Mutating a minibinder against DsbL

The target is the thiol:disulfide interchange protein DsbL of Photobacterium damselae.

Target sequence: MKYFLYLVATAVVPEIKKLTGVKDIRSVHVTFNESAQLAAFVYYAAAIQSPNGEPSDKLTEQLFAYTQDTPKDTPMDKRKEMLNNLFAQYKMNSPYQLTQTQQEEVFSKMDQAQKIIEAANITSVPTFIVNGKYLVNTPAHKNLQDLANTIKYLEAK

Starting binder sequence: EYKFNLAVKSKEGNRRRYLAIVEDEDGDLGAYILDVDSEKDLSEEEVIEKLKELVKEKKEARENQ

Predicted starting complex, target first:
């Protein structure tokens, strides 16, 4: 098992997949603060109900849009409805509708993510880890193609 | 005033975890996880009271950085 690791659900991961041809990229979501914990909770609710434990690129983009772009003045009941509707499009239980088994799976996934973040000493996002070994200095890269070239080089080492 | 929406609970032996989505006074959403050792499930009232304490603690920590 190889790759990768990317730590923010953004359009960056699908584009990196395209530029590198790497198929086996796992997302690890940070829990540095309460906003990040919400984003992680929403992501892992989808991930446990997805093939191979990773949401599709389209669903990932929609989860990111929900988390980042929902207007701050949106009432709580409306935010809940929006999330329920999004998950329903994929025939998934939303974070508010998880079975007890699913709730336990989400906590397990969040625990695993936290262990990876701690073990790798991850302090910022996005961060890429290649082959469980090489931490990529993302700010040192001038664009996504440059970043993808580094990831490809490290994957082959 | 904080609004609490209890979304998830987990039970593993005596470990009880409660995740709540909380809207703060500014309308910002966050997820808070209450993690306690208890032989029995906490009531919703007990969870909310402990979550209020946790929210206060986290806000104080942010202000003191």
């Amino acid at each position: 098992m190889k790759y990768f690791l990317y730590l923010v659900a953004t359009a960056v991961v699908p584009e990196i997949k395209k530029l590198t041809g790497v198929k086996d990229i796992r997302s690890v979501h940070v829990t540095f603060n309460e906003s990040a914990q919400l984003a992680a909770f929403v992501y892992y609710a989808a991930a446990i109900q997805s093939p191979n434990g990773e949401p599709s690129d389209k669903l990932t983009e929609q989860l990111f849009a929900y988390t980042q772009d929902t207007p701050k003045d949106t009432p709580m009941d409306k935010r809940k409805e929006m999330l329920n509707n999004l998950f329903a499009q994929y025939k998934m239980n939303s974070p508010y509708q998880l079975t007890q088994t699913q709730q336990e799976e989400v906590f397990s996934k969040m625990d695993q993510a936290q262990k990876i973040i701690e073990a790798a000493n991850i302090t910022s996002v996005p961060t890429f880890i290649v082959n469980g070994k090489y931490l990529v200095n993302t700010p040192a890269h001038k664009n996504l193609q440059d970043l993808a070239n580094t990831i490809k080089y490290l994957e082959a080492k | 005033e904080y609004k609490f929406n209890l979304a998830v609970k987990s039970k593993e032996g005596n470990r009880r975890r409660y995740l709540a989505i909380v809207e703060d006074e500014d309308g910002d959403l966050g997820a808070y996880i209450l993690d306690v050792d208890s032989e029995k499930d906490l009531s919703e009232e007990e969870v909310i009271e402990k979550l209020k304490e946790l929210v206060k603690e986290k806000k104080e920590a942010r202000e003191n950085q």

All structures here are computed, and each mutation's effect on binding is inferred from a predicted interface rather than measured.

Design 1. Ala31Gln alters the binder's third strand, where alanine packs against target Gln37 and Leu38 and its backbone hydrogen-bonds to Glu34 and Gln37. The predicted outcome is a large loss of affinity relative to the baseline, the best design so far. No reliable binding pose emerges. Glutamine is probably too long for a position held so close to the target.

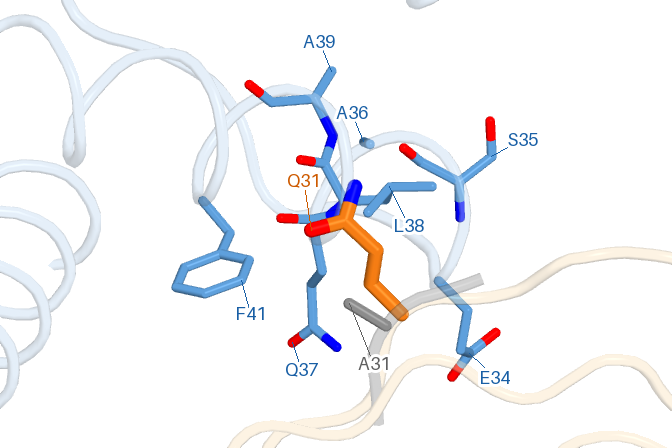
Ala31Gln laid onto the baseline pose near target Glu34, Gln37 and Leu38, with the old side chain gray, the new one orange and target residues blue. Each close-up shows one of several predicted models, with close polar atoms joined by dashes; the text follows the consensus of the predictions, so the two can differ.

Design 2. Glu23Val replaces a second-strand glutamate that only grazes target Met76. The predicted affinity falls far below the baseline's. The model cannot place this binder with confidence, and so faint an original contact does not explain why.

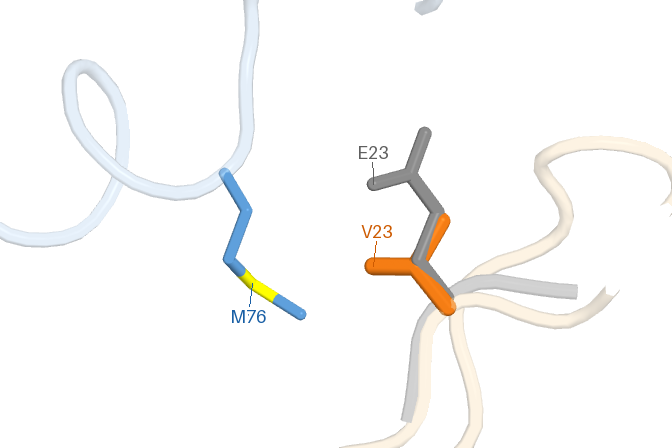
Glu23Val laid onto the baseline pose beside target Met76.

Design 3. Gly27Asp puts an acid on the third strand, where glycine brushes target Lys72 and Arg79. The binder's modelled grip loosens greatly. Despite the positive charges nearby, no dependable pose results. The site may need glycine's small size or backbone freedom.

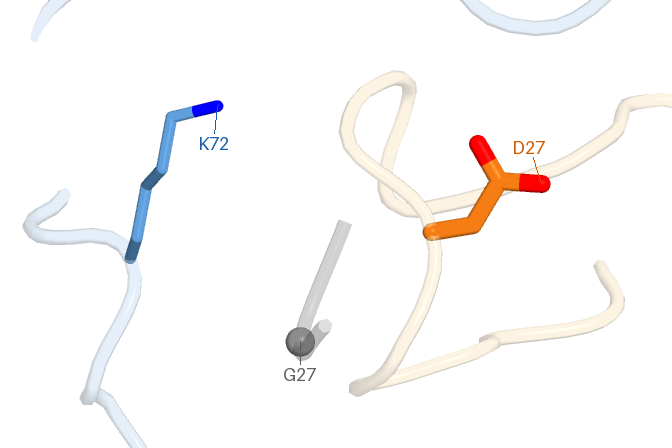
Gly27Asp laid onto the baseline pose beside target Lys72.

Design 4. Gly30Ala adds a methyl group to the third strand, where glycine lightly touches target Glu34, Ser35 and Leu38. The predicted interaction is strengthened, and Ala30 joins the baseline. Alanine packs against Glu34, while binder Lys58 gains a salt bridge to that residue and binder Leu29 reaches target Tyr66. The methyl plausibly fills a gap and steadies the strand.

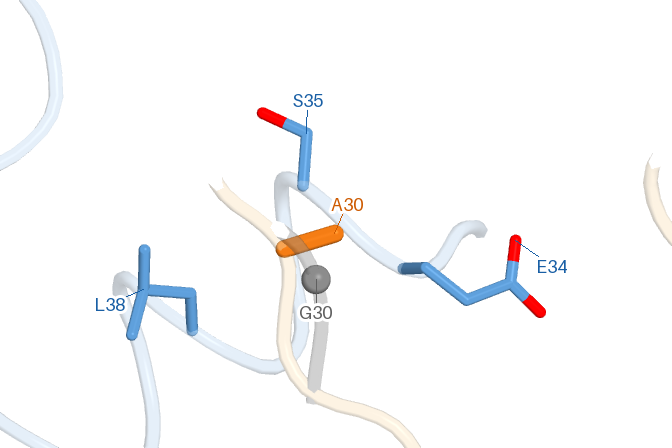
Gly30Ala with target Glu34, Ser35 and Leu38.

Design 5. Glu23Trp replaces a glutamate that, in the new baseline, lies against target Met76 and forms a salt bridge with Arg79. Predicted binding worsens sharply. The complex has no trustworthy pose, perhaps because the large indole ring cannot fit beside Met76.

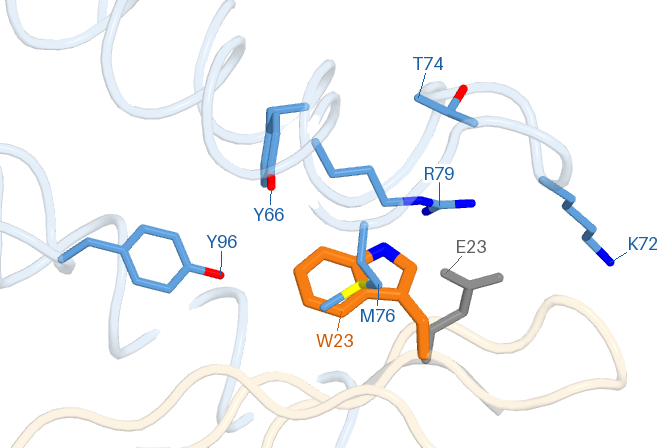
Glu23Trp laid onto the baseline pose near target Met76 and Arg79.

Design 6. Asp26Lys reverses the charge of a binder loop residue that scarcely meets target Lys72. The prediction is essentially no change in affinity, and the baseline keeps aspartate. Lysine makes the same marginal contact, suggesting that this position is too peripheral for its charge to matter.

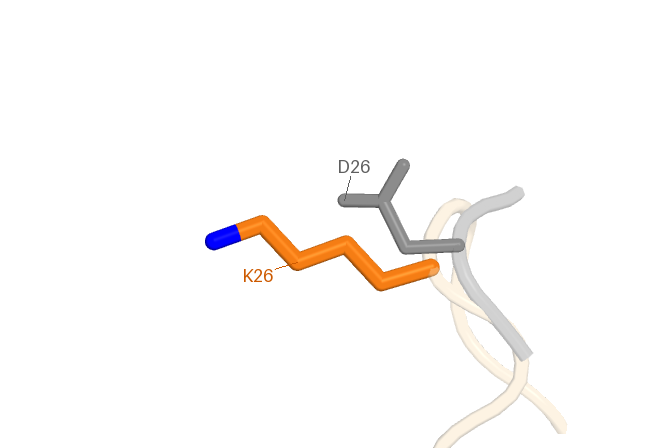
Asp26Lys, with no target residue close enough to be drawn.

Design 7. Glu23Leu puts a hydrophobic side chain in place of the glutamate that contacts target Met76 and Arg79. The computed affinity trails the baseline's by a wide margin. Again no pose is convincing. Leucine could suit a methionine neighbor chemically, so its branched shape may be the obstacle.

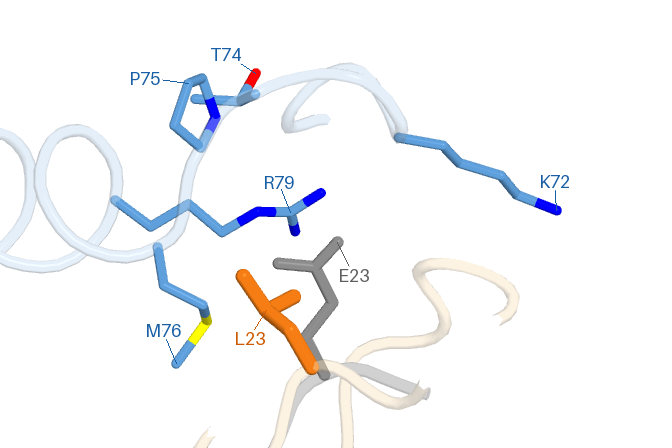
Glu23Leu laid onto the baseline pose near target Met76 and Arg79.

Design 8. Val8Gln changes a first-strand valine nestled against target Phe41, Gln103 and Phe107. The predicted grip becomes much looser. Glutamine keeps Gln103 and Phe107 but loses Phe41; binder Leu19 gains target Met110, and binder Leu29 leaves Tyr66. A longer, polar side chain seems ill suited to this aromatic patch.

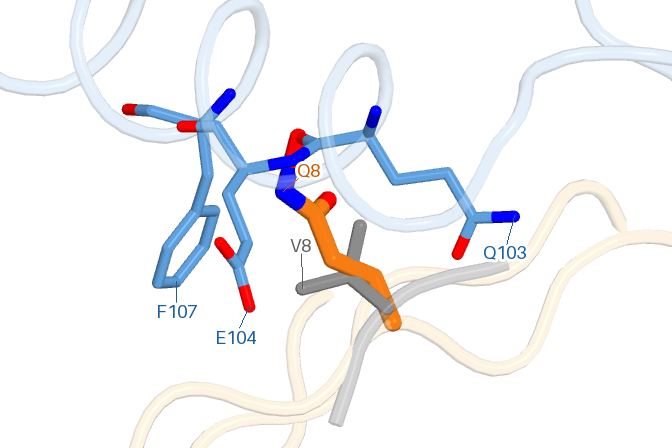
Val8Gln, with the old binder laid onto the new pose, near target Gln103, Glu104 and Phe107.

Design 9. Leu19Phe enlarges a second-strand residue that touches both Phe41 and Phe107 of the target. The modelled interaction is greatly weakened. The new ring contacts only Phe41. Binder Ala7 loses Phe41, binder Leu29 loses Tyr66, and the salt bridge from binder Lys58 to Glu34 disappears. The rigid ring probably displaces its neighbors.

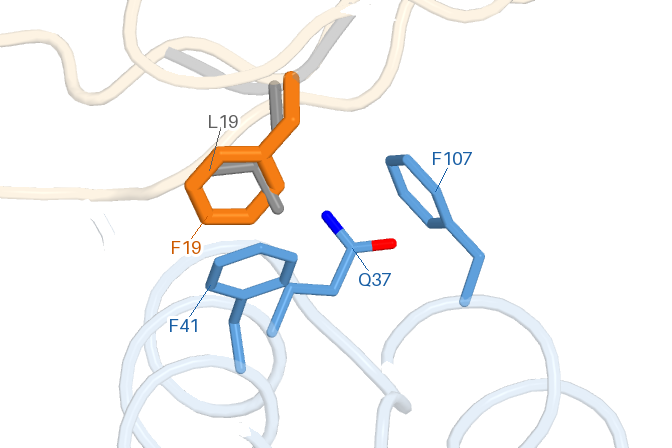
Leu19Phe with target Gln37, Phe41 and Phe107.

Design 10. Ala31Leu adds hydrophobic bulk where alanine sits against target Gln37 and Leu38, its backbone bonded to Glu34 and Gln37. Predicted binding is far worse. Leucine retains these contacts and reaches Phe41, but binder Asn5 and Ala7 lose target Tyr96, and Ala7 also loses Phe41. A local gain apparently comes at the price of prying the first strand away.

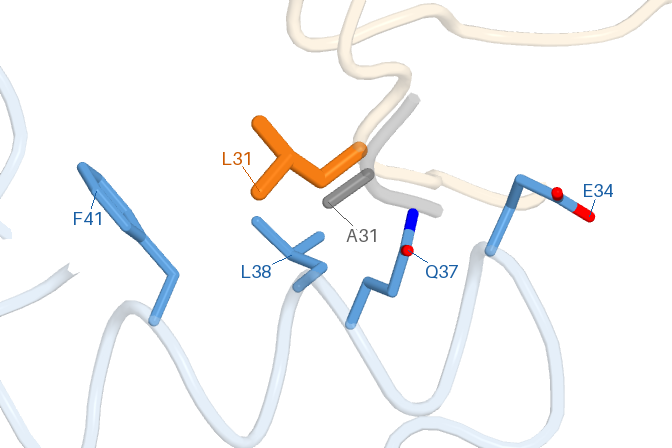
Ala31Leu with target Glu34, Gln37, Leu38 and Phe41.

Design 11. Glu23Ala shortens the side chain that rests on target Met76 and pairs with Arg79. The predicted affinity is about unchanged, and the baseline keeps glutamate. Alanine still touches Met76, although the salt bridge is gone and binder Ala7 slips off target Phe41. The bridge thus appears dispensable, and valine, leucine and tryptophan more likely suffer from their branching or bulk.

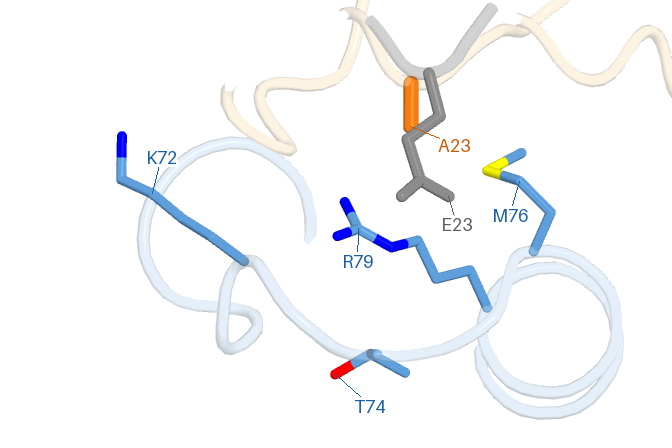
Glu23Ala near target Met76 and Arg79.

Design 12. Val8Phe introduces a ring where valine meets target Phe41, Gln103 and Phe107. The expected affinity falls below the baseline's. Phenylalanine keeps those partners and adds Val106, while binder Ser10 gains target Glu104 and binder Leu29 loses Tyr66. The added contacts bring no benefit, possibly because the ring crowds the site.

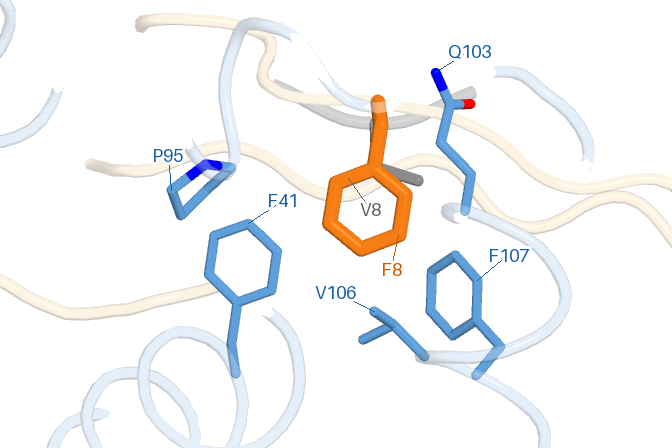
Val8Phe with target Phe41, Gln103, Val106 and Phe107.

Design 13. Ala7Val enlarges a first-strand residue lying against target Phe41 and Tyr96. The modelled grip tightens, and Val7 is carried forward with Ala30. Valine keeps both partners, and binder Ser10 gains a hydrogen bond to target Glu104, though binder Lys3 and Leu29 lose Met76 and Tyr66, respectively. Valine favors strands and probably fills the space against the two rings more fully.

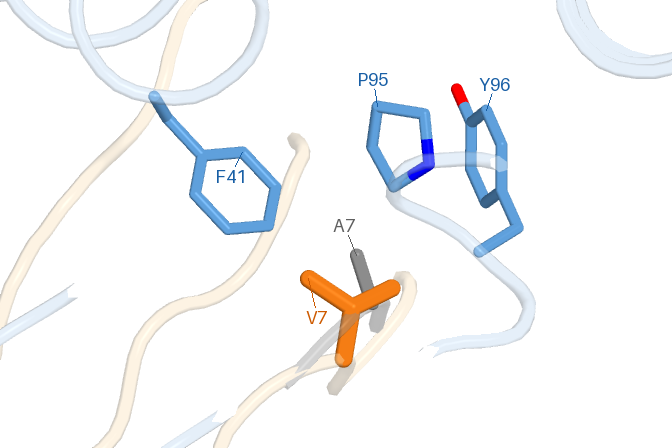
Ala7Val with target Phe41, Pro95 and Tyr96.

Design 14. Leu19Tyr places a phenol where leucine spans target Phe41 and Phe107. The predicted interaction is severely weakened. The binder shifts as tyrosine abandons Phe41, lies against Phe107, Met110 and Asp111, and hydrogen-bonds to Asp111. Binder Ser10 and Arg15 find new polar partners, but binder Asn5 and Val7 lose Tyr96, and Val7 loses Phe41. As with phenylalanine, the ring seems too bulky for the original arrangement.

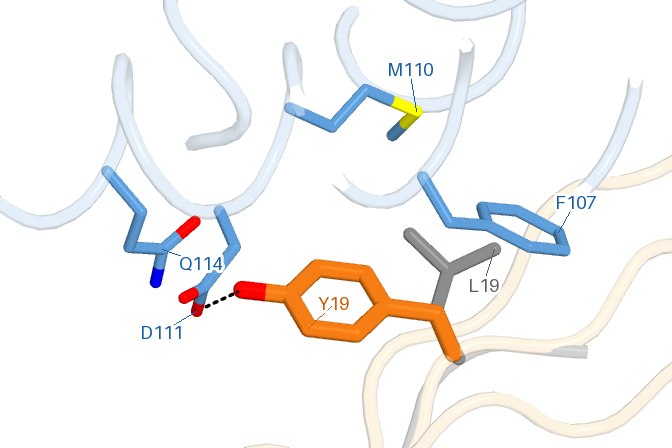
Leu19Tyr, with the old binder laid onto the new pose, near target Phe107, Met110 and Asp111.

Design 15. Gly27Leu replaces a glycine whose backbone now hydrogen-bonds to target Arg79. Predicted binding worsens. Leucine touches target Asp73 instead, the hydrogen bond is lost, and binder Leu19 leaves Phe107. Together with the aspartate result, this suggests that a side chain here hinders the backbone's close approach.

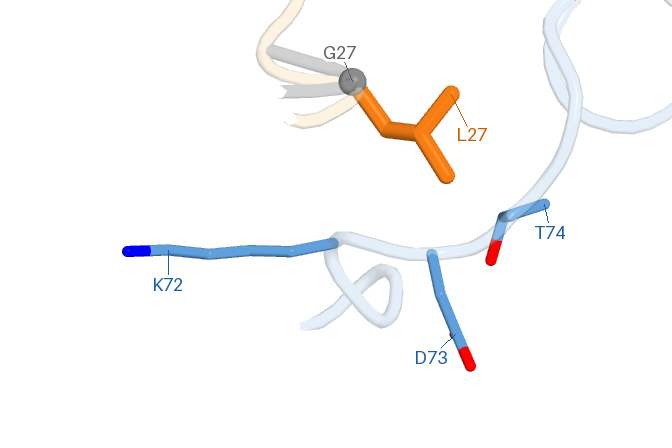
Gly27Leu with target Lys72, Asp73 and Thr74.

Design 16. Val8Ala trims the valine facing target Phe41, Gln103 and Phe107. The predicted outcome is a gain of affinity, and Ala8 enters the baseline. Alanine keeps all three contacts, although binder Leu19 no longer touches Phe107. Since glutamine and phenylalanine both fared worse than valine, a smaller side chain may let the strand settle more comfortably, at least beside Val7.

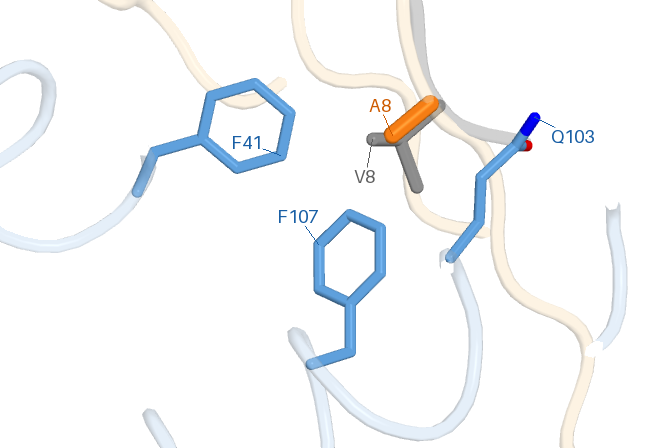
Val8Ala with target Phe41, Gln103 and Phe107.

The best design overall combines Ala7Val/Val8Ala/Gly30Ala. Its interface is modelled with confidence, and it is predicted to bind far better than the starting binder.

Final binder sequence: EYKFNLVAKSKEGNRRRYLAIVEDEDGDLAAYILDVDSEKDLSEEEVIEKLKELVKEKKEARENQ

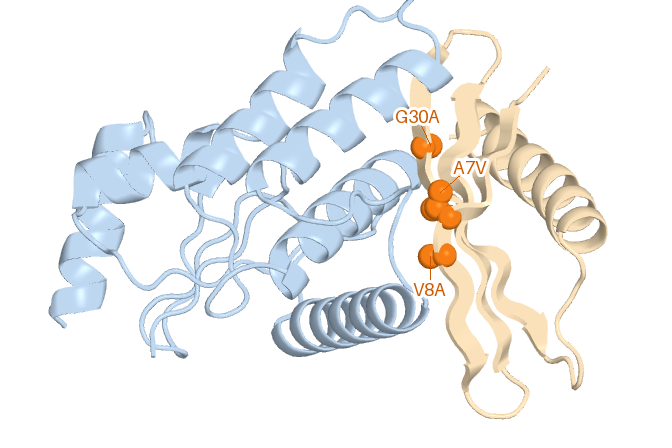
The final complex, with the target pale blue, the binder pale orange and the side chains that differ from the start as orange spheres.

The predictions favor a binder whose strands lie close to the target, with compact hydrophobic side chains covering target Phe41, Tyr96 and Phe107. On the binder, this means valine at position 7, alanine at 8 and leucine at 19. Along the third strand, they favor glycine at 27, whose backbone bonds to target Arg79, and alanine at 30 and 31, next to target Glu34, Gln37 and Leu38. Position 23 accepts glutamate or alanine against target Met76, and position 26 tolerates either charge.

The final model also has binder Ile21 against target Leu38, Met76 and Tyr96. Salt bridges join binder Arg17 to Asp111, binder Asp28 to Lys72, and binder Lys58 and Arg62 to Glu34, although none of these binder positions was varied.

The predictions chiefly disfavor excess bulk: glutamine or phenylalanine at binder position 8, aromatic rings at 19, branched or large hydrophobic residues at 23, and larger replacements at 27 and 31. An added contact appears to be worth little if it pulls the first strand away from target Phe41 and Tyr96.